# Reading substitutions in a minibinder against ribosomal protein eS12

The target is small ribosomal subunit protein eS12.

Target sequence: MAEEGIAAGGVMDVNTALQEVLKTALIHDGLARGIREAAKALDKRQAHLCVLASNCDEPMYVKLVEALLAEHQINLIKVDDNKKLGEWVGLCKIDREGKPRKVVGCSCVVVKDYGKESQAKDVIEEYFKCKK

Starting binder sequence: DNEYREMRRDIRDVLIRRIRRLKRKAKGGSALIISILRTVMEIGREFLRVYGYDKELEEALNAQ

Modelled complex:
């Protein structure tokens, strides 16, 4: 049910599109969340997109993920906050007032299966096409 | 604690597999593969420094 902002002449920024892509993939069990799952998915060549938080304080593991991405030329988006990434991929509790609570920081997420086709997925793919 | 130990084991296993595969690929002479191999081997050495000796990882790092 991702109806908002799509009809406004296709103006959906990459950050909003990323959040929708992650939500859709999460619903379809298509995410690897955290360094452990991400490294395994990359090693198995199951990854279509990787999201890294730039404020990760485990640099050895981030370097490993980046090396695996380079070998397979997998698209990478960096975000600035591992708490935001954790929230976006459901590593949190929702309190009675509907606010996220107990957000677990997530330094790395890999999309293994986008799930459904969507405008958000198209925006992400166009972003990487233009960046090249 | 158990999650933490399993994470280290999984990462160690990825390092071992990737080093061995990259060493085979590097025999083809690709500068990109050689560069990636160097990076992964550096990570493997740091893993040993931080988490301690591991015979299989040490062997993967030292094999030619």
């Amino acid at each position: 049910m991702a109806e908002e902002g799509i009809a406004a002449g296709g103006v959906m920024d990459v950050n909003t599109a990323l959040q929708e892509v992650l939500k859709t993939a999460l619903i379809h069990d298509g995410l690897a969340r955290g360094i452990r799952e991400a490294a395994k998915a990359l090693d198995k060549r199951q990854a279509h997109l990787c999201v890294l938080a730039s404020n990760c304080d485990e640099p050895m593991y981030v370097k490993l993920v980046e090396a695996l991405l380079a070998e397979h030329q997998i698209n990478l988006i960096k975000v600035d906050d591992n708490k935001k990434l954790g929230e976006w991929v459901g590593l949190c509790k929702i309190d009675r007032e509907g606010k996220p609570r107990k957000v677990v920081g997530c330094s790395c997420v890999v999309v293994k299966d986008y799930g459904k086709e969507s405008q958000a997925k198209d925006v992400i793919e166009e972003y990487f096409k233009c960046k090249k | 604690d158990n999650e933490y130990r399993e994470m280290r084991r999984d990462i160690r296993d990825v390092l071992i597999r990737r080093i061995r595969r990259l060493k085979r690929k590097a025999k083809g002479g690709s500068a990109l593969i050689i560069s990636i191999l160097r990076t992964v081997m550096e990570i493997g050495r740091e893993f040993l420094r931080v988490y301690g000796y591991d015979k299989e990882l040490e062997e993967a790092l030292n094999a030619q």

All structures and binding outcomes here are computer predictions, not measurements.

## 1. p.Ile36Thr

Binder Ile36, in helix 2, rests against target Ala70 and Glu71. Does p.Ile36Thr compromise predicted recognition of the target?

Prediction: No, recognition is essentially unaffected. The smaller threonine keeps target Glu71 and trades Ala70 for Ala67, apparently an even exchange. The starting design remains the baseline.

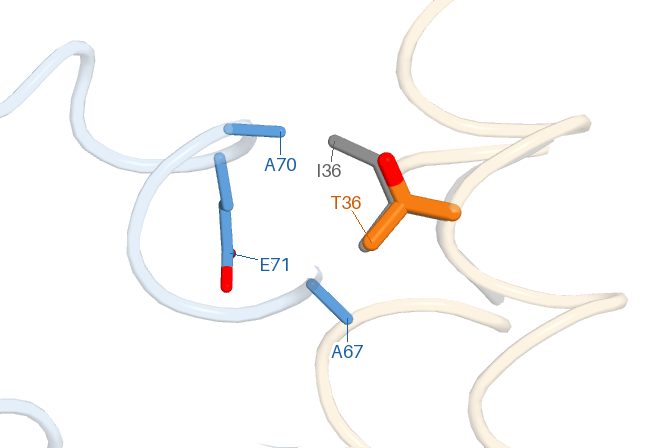
Binder p.Ile36Thr near target Ala67, Ala70 and Glu71, with the old side chain gray, the new one orange and target residues blue. Each close-up shows one of several predicted models, with close polar atoms joined by dashes; the text follows the consensus of the predictions, so the two can differ.

## 2. p.Lys25Arg

Binder Lys25, in helix 1, forms a salt bridge with target Glu71. Is p.Lys25Arg worth pursuing for predicted binding?

Prediction: Not for binding, which is about unchanged. Arginine preserves the charge and the bridge, which probably explains the tie, although binder Arg18 loses a hydrogen bond to the backbone of target Asp43. The baseline stays.

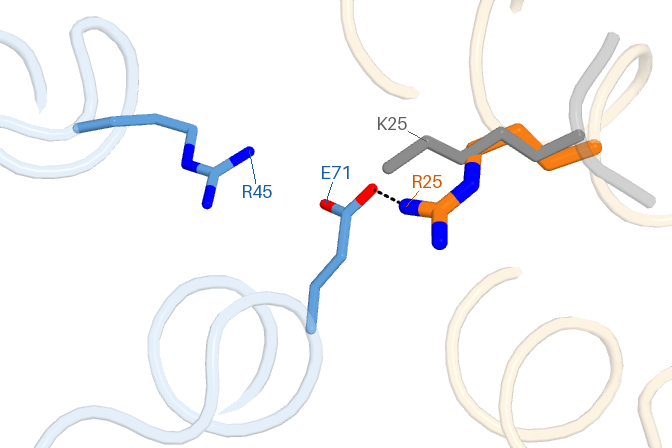
Binder p.Lys25Arg with target Arg45 and Glu71.

## 3. p.Arg8Val and p.Lys25Trp

In helix 1, binder Arg8 grazes target Tyr61, while binder Lys25 pairs with target Glu71. Is p.Arg8Val with p.Lys25Trp expected to make a better, worse or equivalent binder?

Prediction: A far worse binder, so neither substitution is kept. The variant cannot be placed reliably on the target. It sheds two positive charges, but neither substitution can be blamed individually.

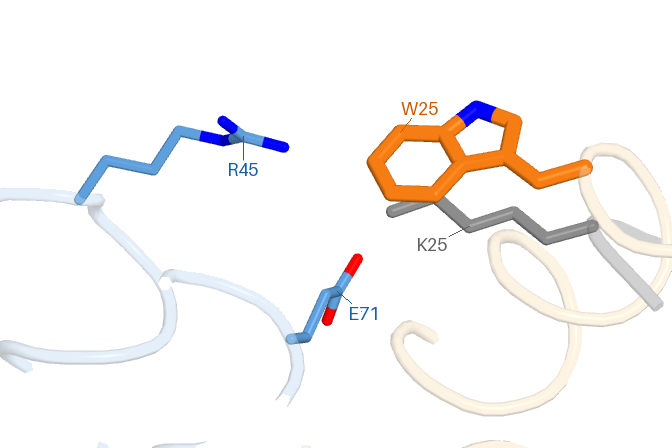
Binder p.Lys25Trp with target Arg45 and Glu71.

## 4. p.Arg17Phe and p.Ile36Thr

Binder Arg17, in helix 1, forms a salt bridge with target Asp43, and binder Ile36 meets target Ala70 and Glu71. Do p.Arg17Phe and p.Ile36Thr together leave modelled binding unchanged?

Prediction: No, binding goes up, and both enter the baseline. Phe17 only brushes target Asp43, and Thr36 contacts target Glu71. The binder shifts: its Tyr4 reaches target Asp57, and its Met7 leaves target Arg36 for Cys56 and Glu58. Since p.Ile36Thr alone is neutral, the gain may come from Phe17 or from the combination.

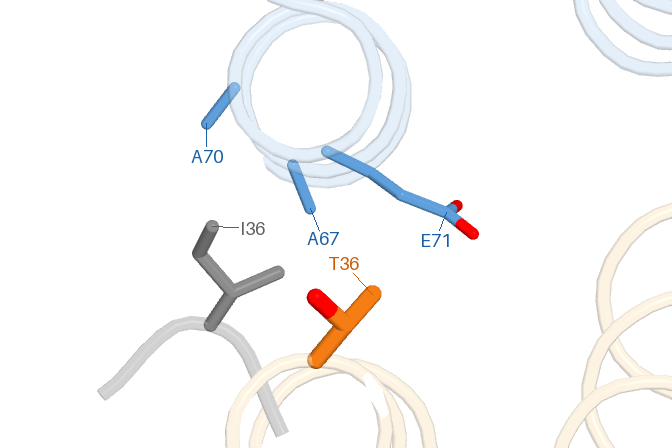
Binder p.Ile36Thr with target Ala67, Ala70 and Glu71.

## 5. p.Tyr4Ser

Binder Tyr4, early in helix 1, lies against target Asp57 and hydrogen-bonds to it. Is the target expected to be bound less tightly after p.Tyr4Ser?

Prediction: Yes, far less tightly, so Tyr4 stays. Serine finds no stable partner, and binder Ile11 and Val14 lose target Glu58 and Leu64, respectively. This wider disturbance, perhaps reflecting serine's weak preference for helices, may matter more than the lost hydrogen bond.

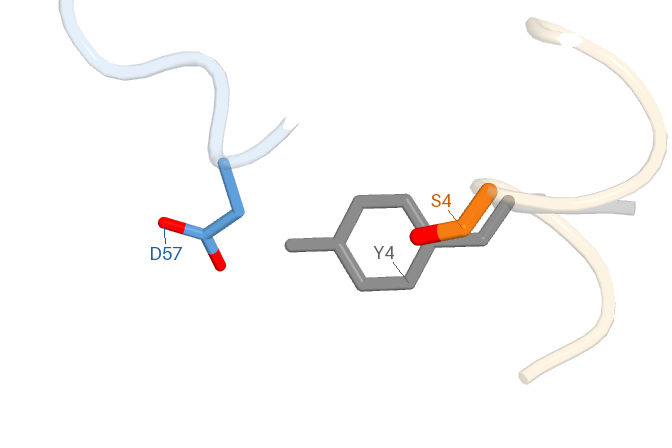
Binder p.Tyr4Ser with target Asp57.

## 6. p.Ile33Asn

Binder Ile33, in helix 2, makes only glancing contact with target Glu71. If p.Ile33Asn were made, would predicted binding suffer?

Prediction: Yes, severely, and the baseline stands. No dependable bound arrangement emerges. So light a contact hardly explains this, but polar asparagine may disrupt the binder's own hydrophobic packing.

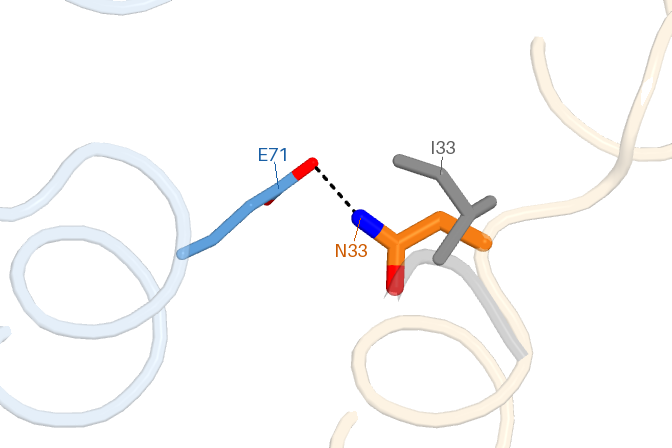
Binder p.Ile33Asn with target Glu71.

## 7. p.Leu22Met

Binder Leu22, in helix 1, just reaches target Glu71. Does p.Leu22Met compromise modelled recognition?

Prediction: Yes, recognition is badly compromised, so Leu22 stays. Methionine holds no lasting target contact, and binder Ile11, Val14 and Arg21 lose contacts too. Branched leucine may seat helix 1 better than flexible methionine does.

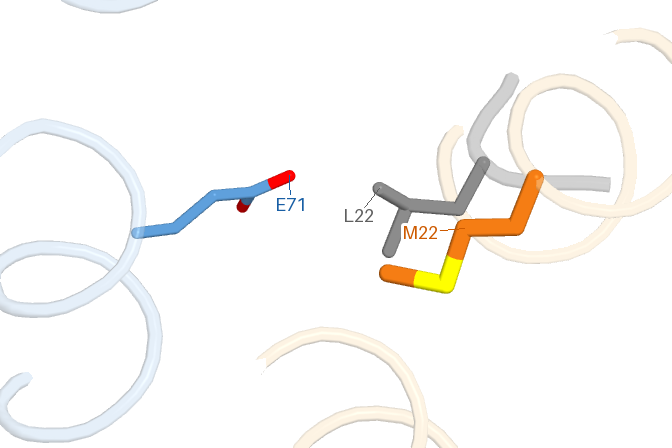
Binder p.Leu22Met with target Glu71.

## 8. p.Glu58Val

The binder's own Glu58, in helix 3, has no consistent contact with the target. Is p.Glu58Val worth pursuing for predicted binding?

Prediction: Yes, it binds better and joins the baseline. Valine also stays off the target, but binder Phe17 now settles against target Ala39 and Asp43, and binder Leu32 against target Glu71. The benefit is presumably indirect, perhaps through the arrangement of the helices.

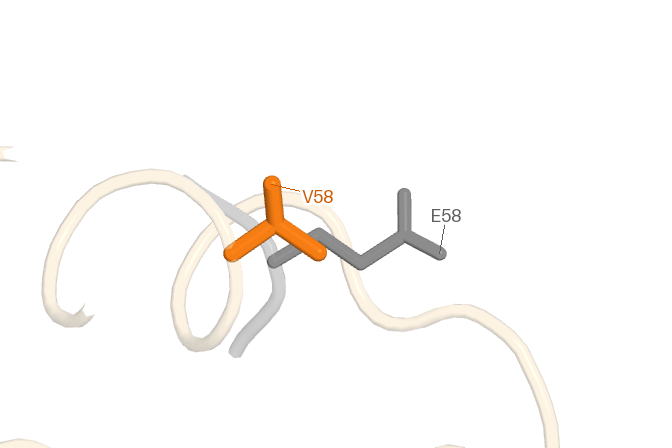
Binder p.Glu58Val, with no target residue close enough to draw.

## 9. p.Glu46Tyr

Binder Glu46, in helix 2, leans on target Met60 and forms a salt bridge with target Lys63. Is the p.Glu46Tyr binder computed to be better, worse or equivalent?

Prediction: Far worse, so Glu46 stays. Tyrosine still meets target Met60, but the bridge disappears, and binder Phe17 and Val50 lose contacts. A neutral ring apparently cannot replace the negative charge facing the target's lysine.

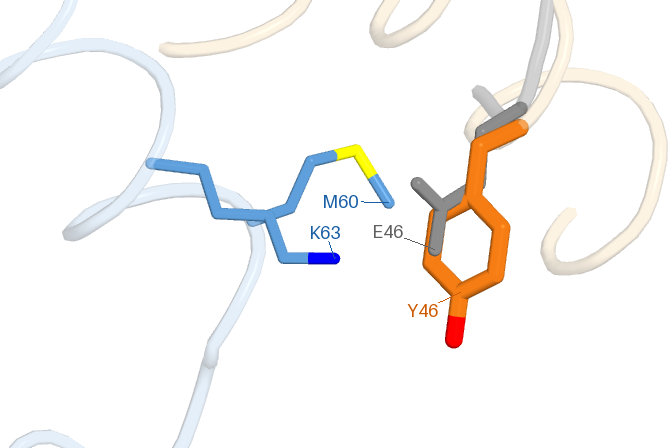
Binder p.Glu46Tyr with target Met60 and Lys63.

## 10. p.Arg18Ile

Binder Arg18, in helix 1, forms salt bridges with target Asp43 and Glu71 and lies along target Leu68. Does p.Arg18Ile leave predicted binding unchanged?

Prediction: Yes, about unchanged, and the baseline stays. Isoleucine retains only target Leu68. Either the bridges contribute little overall, or hydrophobic contact makes up for them.

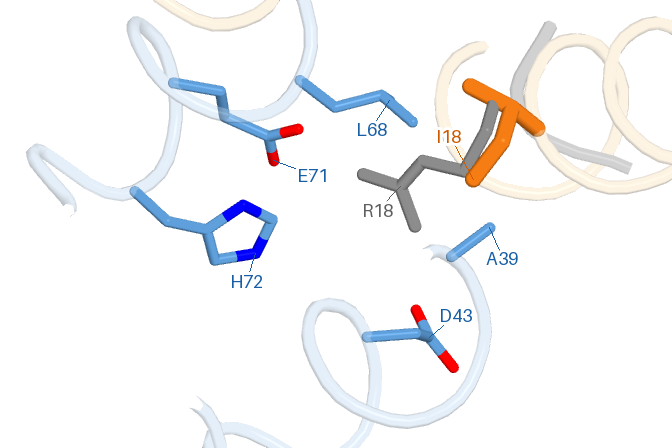
Binder p.Arg18Ile with target Ala39, Asp43, Leu68, Glu71 and His72.

## 11. p.Phe47Ile

Binder Phe47, in helix 2, presses against target Met60. Is the target expected to be bound less tightly after p.Phe47Ile?

Prediction: Yes, much less tightly, so Phe47 stays. Isoleucine still touches target Met60, but contacts rearrange along binder helix 1. Aromatic rings pair well with methionine, and a smaller, branched side chain probably fills this space less well.

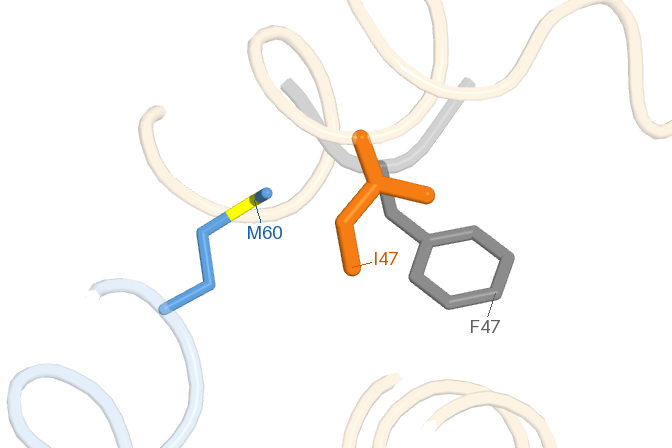
Binder p.Phe47Ile with target Met60.

## 12. p.Tyr51Phe

Binder Tyr51, in helix 2, hydrogen-bonds to target Glu58 and touches target Met60. Would modelled binding suffer with p.Tyr51Phe?

Prediction: No, it would hold steady. Phenylalanine loses the hydrogen bond but keeps its ring on target Met60, suggesting that the hydroxyl is dispensable. The baseline retains tyrosine.

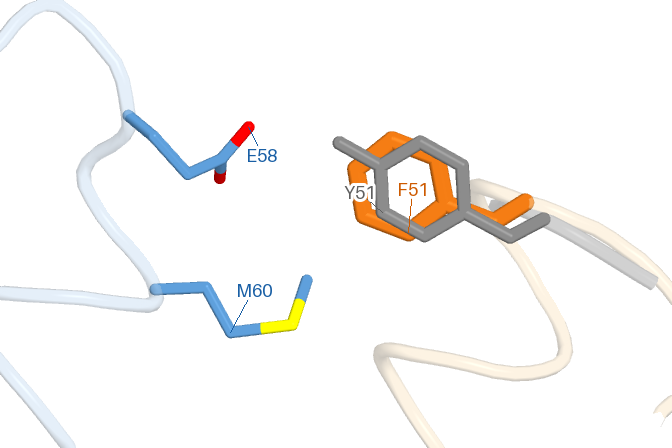
Binder p.Tyr51Phe with target Glu58 and Met60.

## 13. p.Arg18Gln

Binder Arg18 still bridges target Asp43 and Glu71 and contacts target Leu68. Does p.Arg18Gln compromise predicted recognition?

Prediction: No, recognition improves, and Gln18 enters the baseline. It keeps target Leu68 and hydrogen-bonds to target Asp43, while binder Arg21 takes up a salt bridge with target Glu71. Glutamine may suit this mixed surface because it offers a polar bond that isoleucine cannot, without crowding positive charge beside binder Arg21.

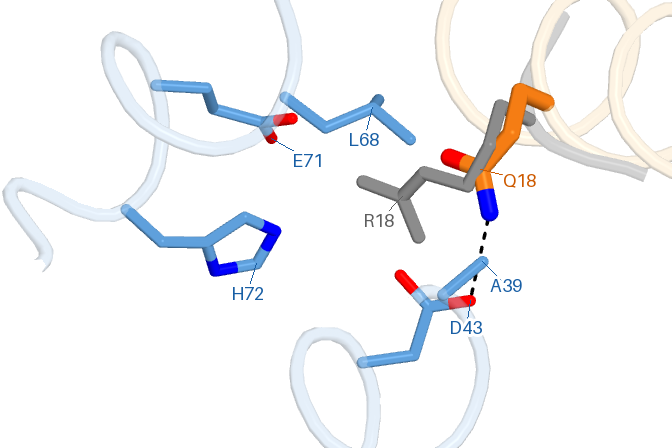
Binder p.Arg18Gln with target Ala39, Asp43, Leu68, Glu71 and His72.

## 14. p.Glu3Pro

Binder Glu3, at the start of helix 1, skims target loop residues Val104 and Gly105. Is p.Glu3Pro worth pursuing for computed binding?

Prediction: Not for binding, which stays level, so it is not kept. Proline makes no persistent target contact. It is probably tolerated because a helix's first turn can accommodate its rigid ring.

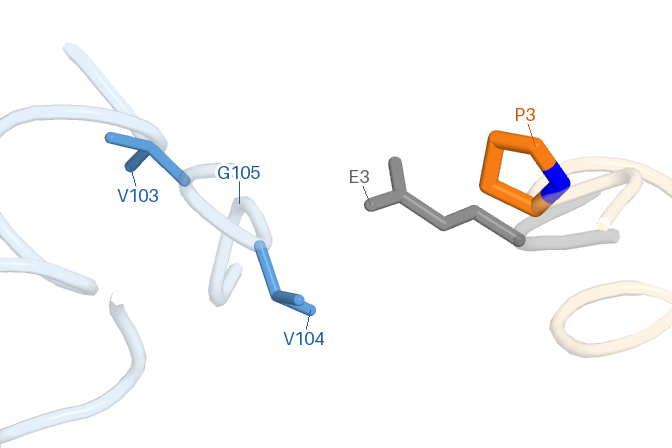
Binder p.Glu3Pro with target Val103, Val104 and Gly105.

## 15. p.Met7Gln

Binder Met7, in helix 1, nestles against target Cys56, Glu58 and Tyr61. Is p.Met7Gln predicted to give a better, worse or equivalent binder?

Prediction: Equivalent, and the baseline stays. The similarly sized glutamine keeps only target Tyr61, suggesting that the loop contacts add little.

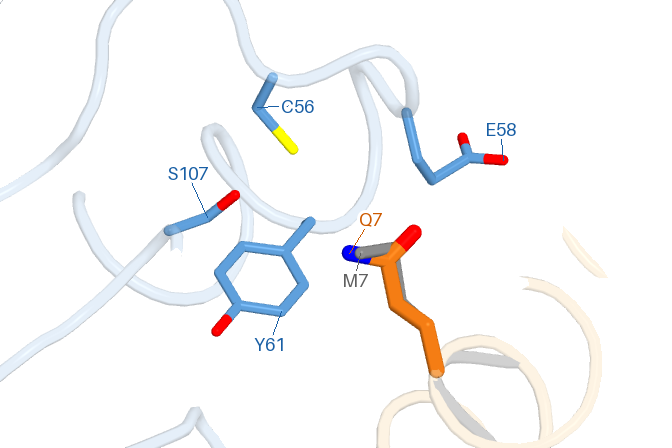
Binder p.Met7Gln with target Cys56, Glu58, Tyr61 and Ser107.

## 16. p.Gln18Ala and p.Lys25Leu

Binder Gln18 engages target Asp43 and Leu68, while binder Lys25 now sits near the like charge of target Arg45. Do p.Gln18Ala and p.Lys25Leu together leave predicted binding unchanged?

Prediction: No, binding goes down, and neither is kept. Ala18 scarcely reaches target Leu68, and Leu25 only grazes target Glu71. Losing glutamine's hydrogen bond and bulk is a plausible cause, though this variant cannot separate the substitutions.

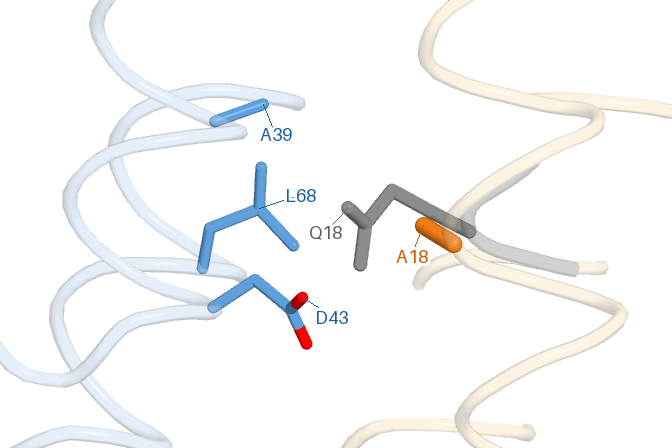
Binder p.Gln18Ala with target Ala39, Asp43 and Leu68.

## 17. p.Lys25Phe

Binder Lys25 remains close to positively charged target Arg45. Is the target expected to be bound less tightly after p.Lys25Phe?

Prediction: No, about equally tightly, and the baseline stays. Phenylalanine removes the like-charge pairing but finds no regular partner, so any repulsion here seems minor.

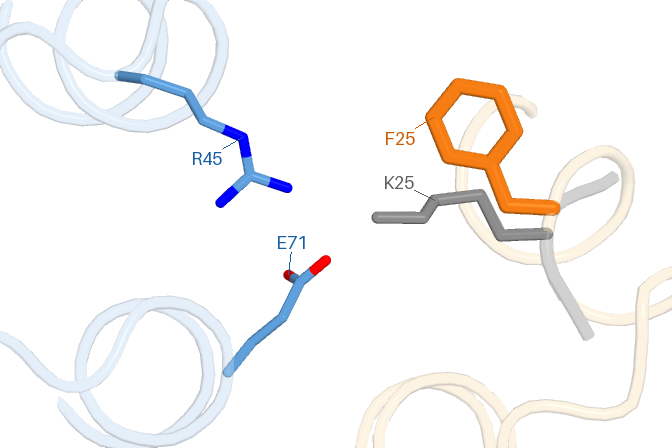
Binder p.Lys25Phe with target Arg45 and Glu71.

## 18. p.Glu3Phe and p.Tyr4Gln

Binder Glu3 brushes target Val104 and Gly105, and binder Tyr4 rests on and hydrogen-bonds to target Asp57. Would predicted binding suffer with p.Glu3Phe and p.Tyr4Gln?

Prediction: No, it would hold steady, and the baseline stands. Phe3 lightly touches target Gly105, and Gln4 lets go of target Asp57. That contact therefore seems dispensable, unless Phe3 compensates for its loss.

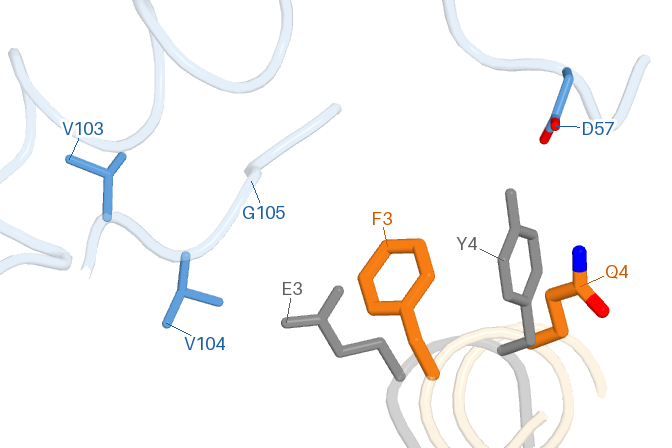
Binder p.Glu3Phe and p.Tyr4Gln with target Asp57, Val103, Val104 and Gly105.

## The resulting design

The best design is variant 13, carrying p.Arg17Phe, p.Arg18Gln, p.Ile36Thr and p.Glu58Val. It is predicted to bind far better than the start, with a confidently modelled interface.

Final binder sequence: DNEYREMRRDIRDVLIFQIRRLKRKAKGGSALIISTLRTVMEIGREFLRVYGYDKELVEALNAQ

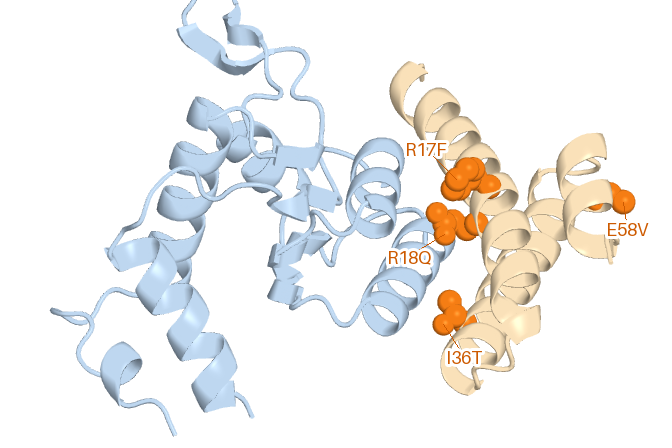
The final complex, with the target pale blue, the binder pale orange and side chains that differ from the start as orange spheres.

## What this target wants

The predictions favor a hydrophobic center with polar partners around it. Binder Ile43, Phe47, Val50 and Tyr51 gather around target Met60, while binder Ile11, Val14, Leu15 and Val40 cover target Tyr61 and Leu64. Of these, only positions 47 and 51 are varied: 47 prefers phenylalanine to isoleucine, and 51 accepts tyrosine or phenylalanine.

At the rim, they favor an acidic side chain at binder position 46, facing target Lys63, and glutamine at 18, between target Asp43 and Leu68. Modelled salt bridges also join binder Asp10 and Asp13 to target Arg36, and binder Arg21 to target Asp43 and Glu71. Binder Phe17 with Thr36 is favored, as is Val58 away from the interface, while positions 3, 7 and 25 allow some variety.

The predictions disfavor binder Ser4, Met22, Asn33, Tyr46 and Ile47, along with the pairs Val8 with Trp25 and Ala18 with Leu25. They favor keeping branched hydrophobic side chains at 22 and 33, even though these make little contact with the target.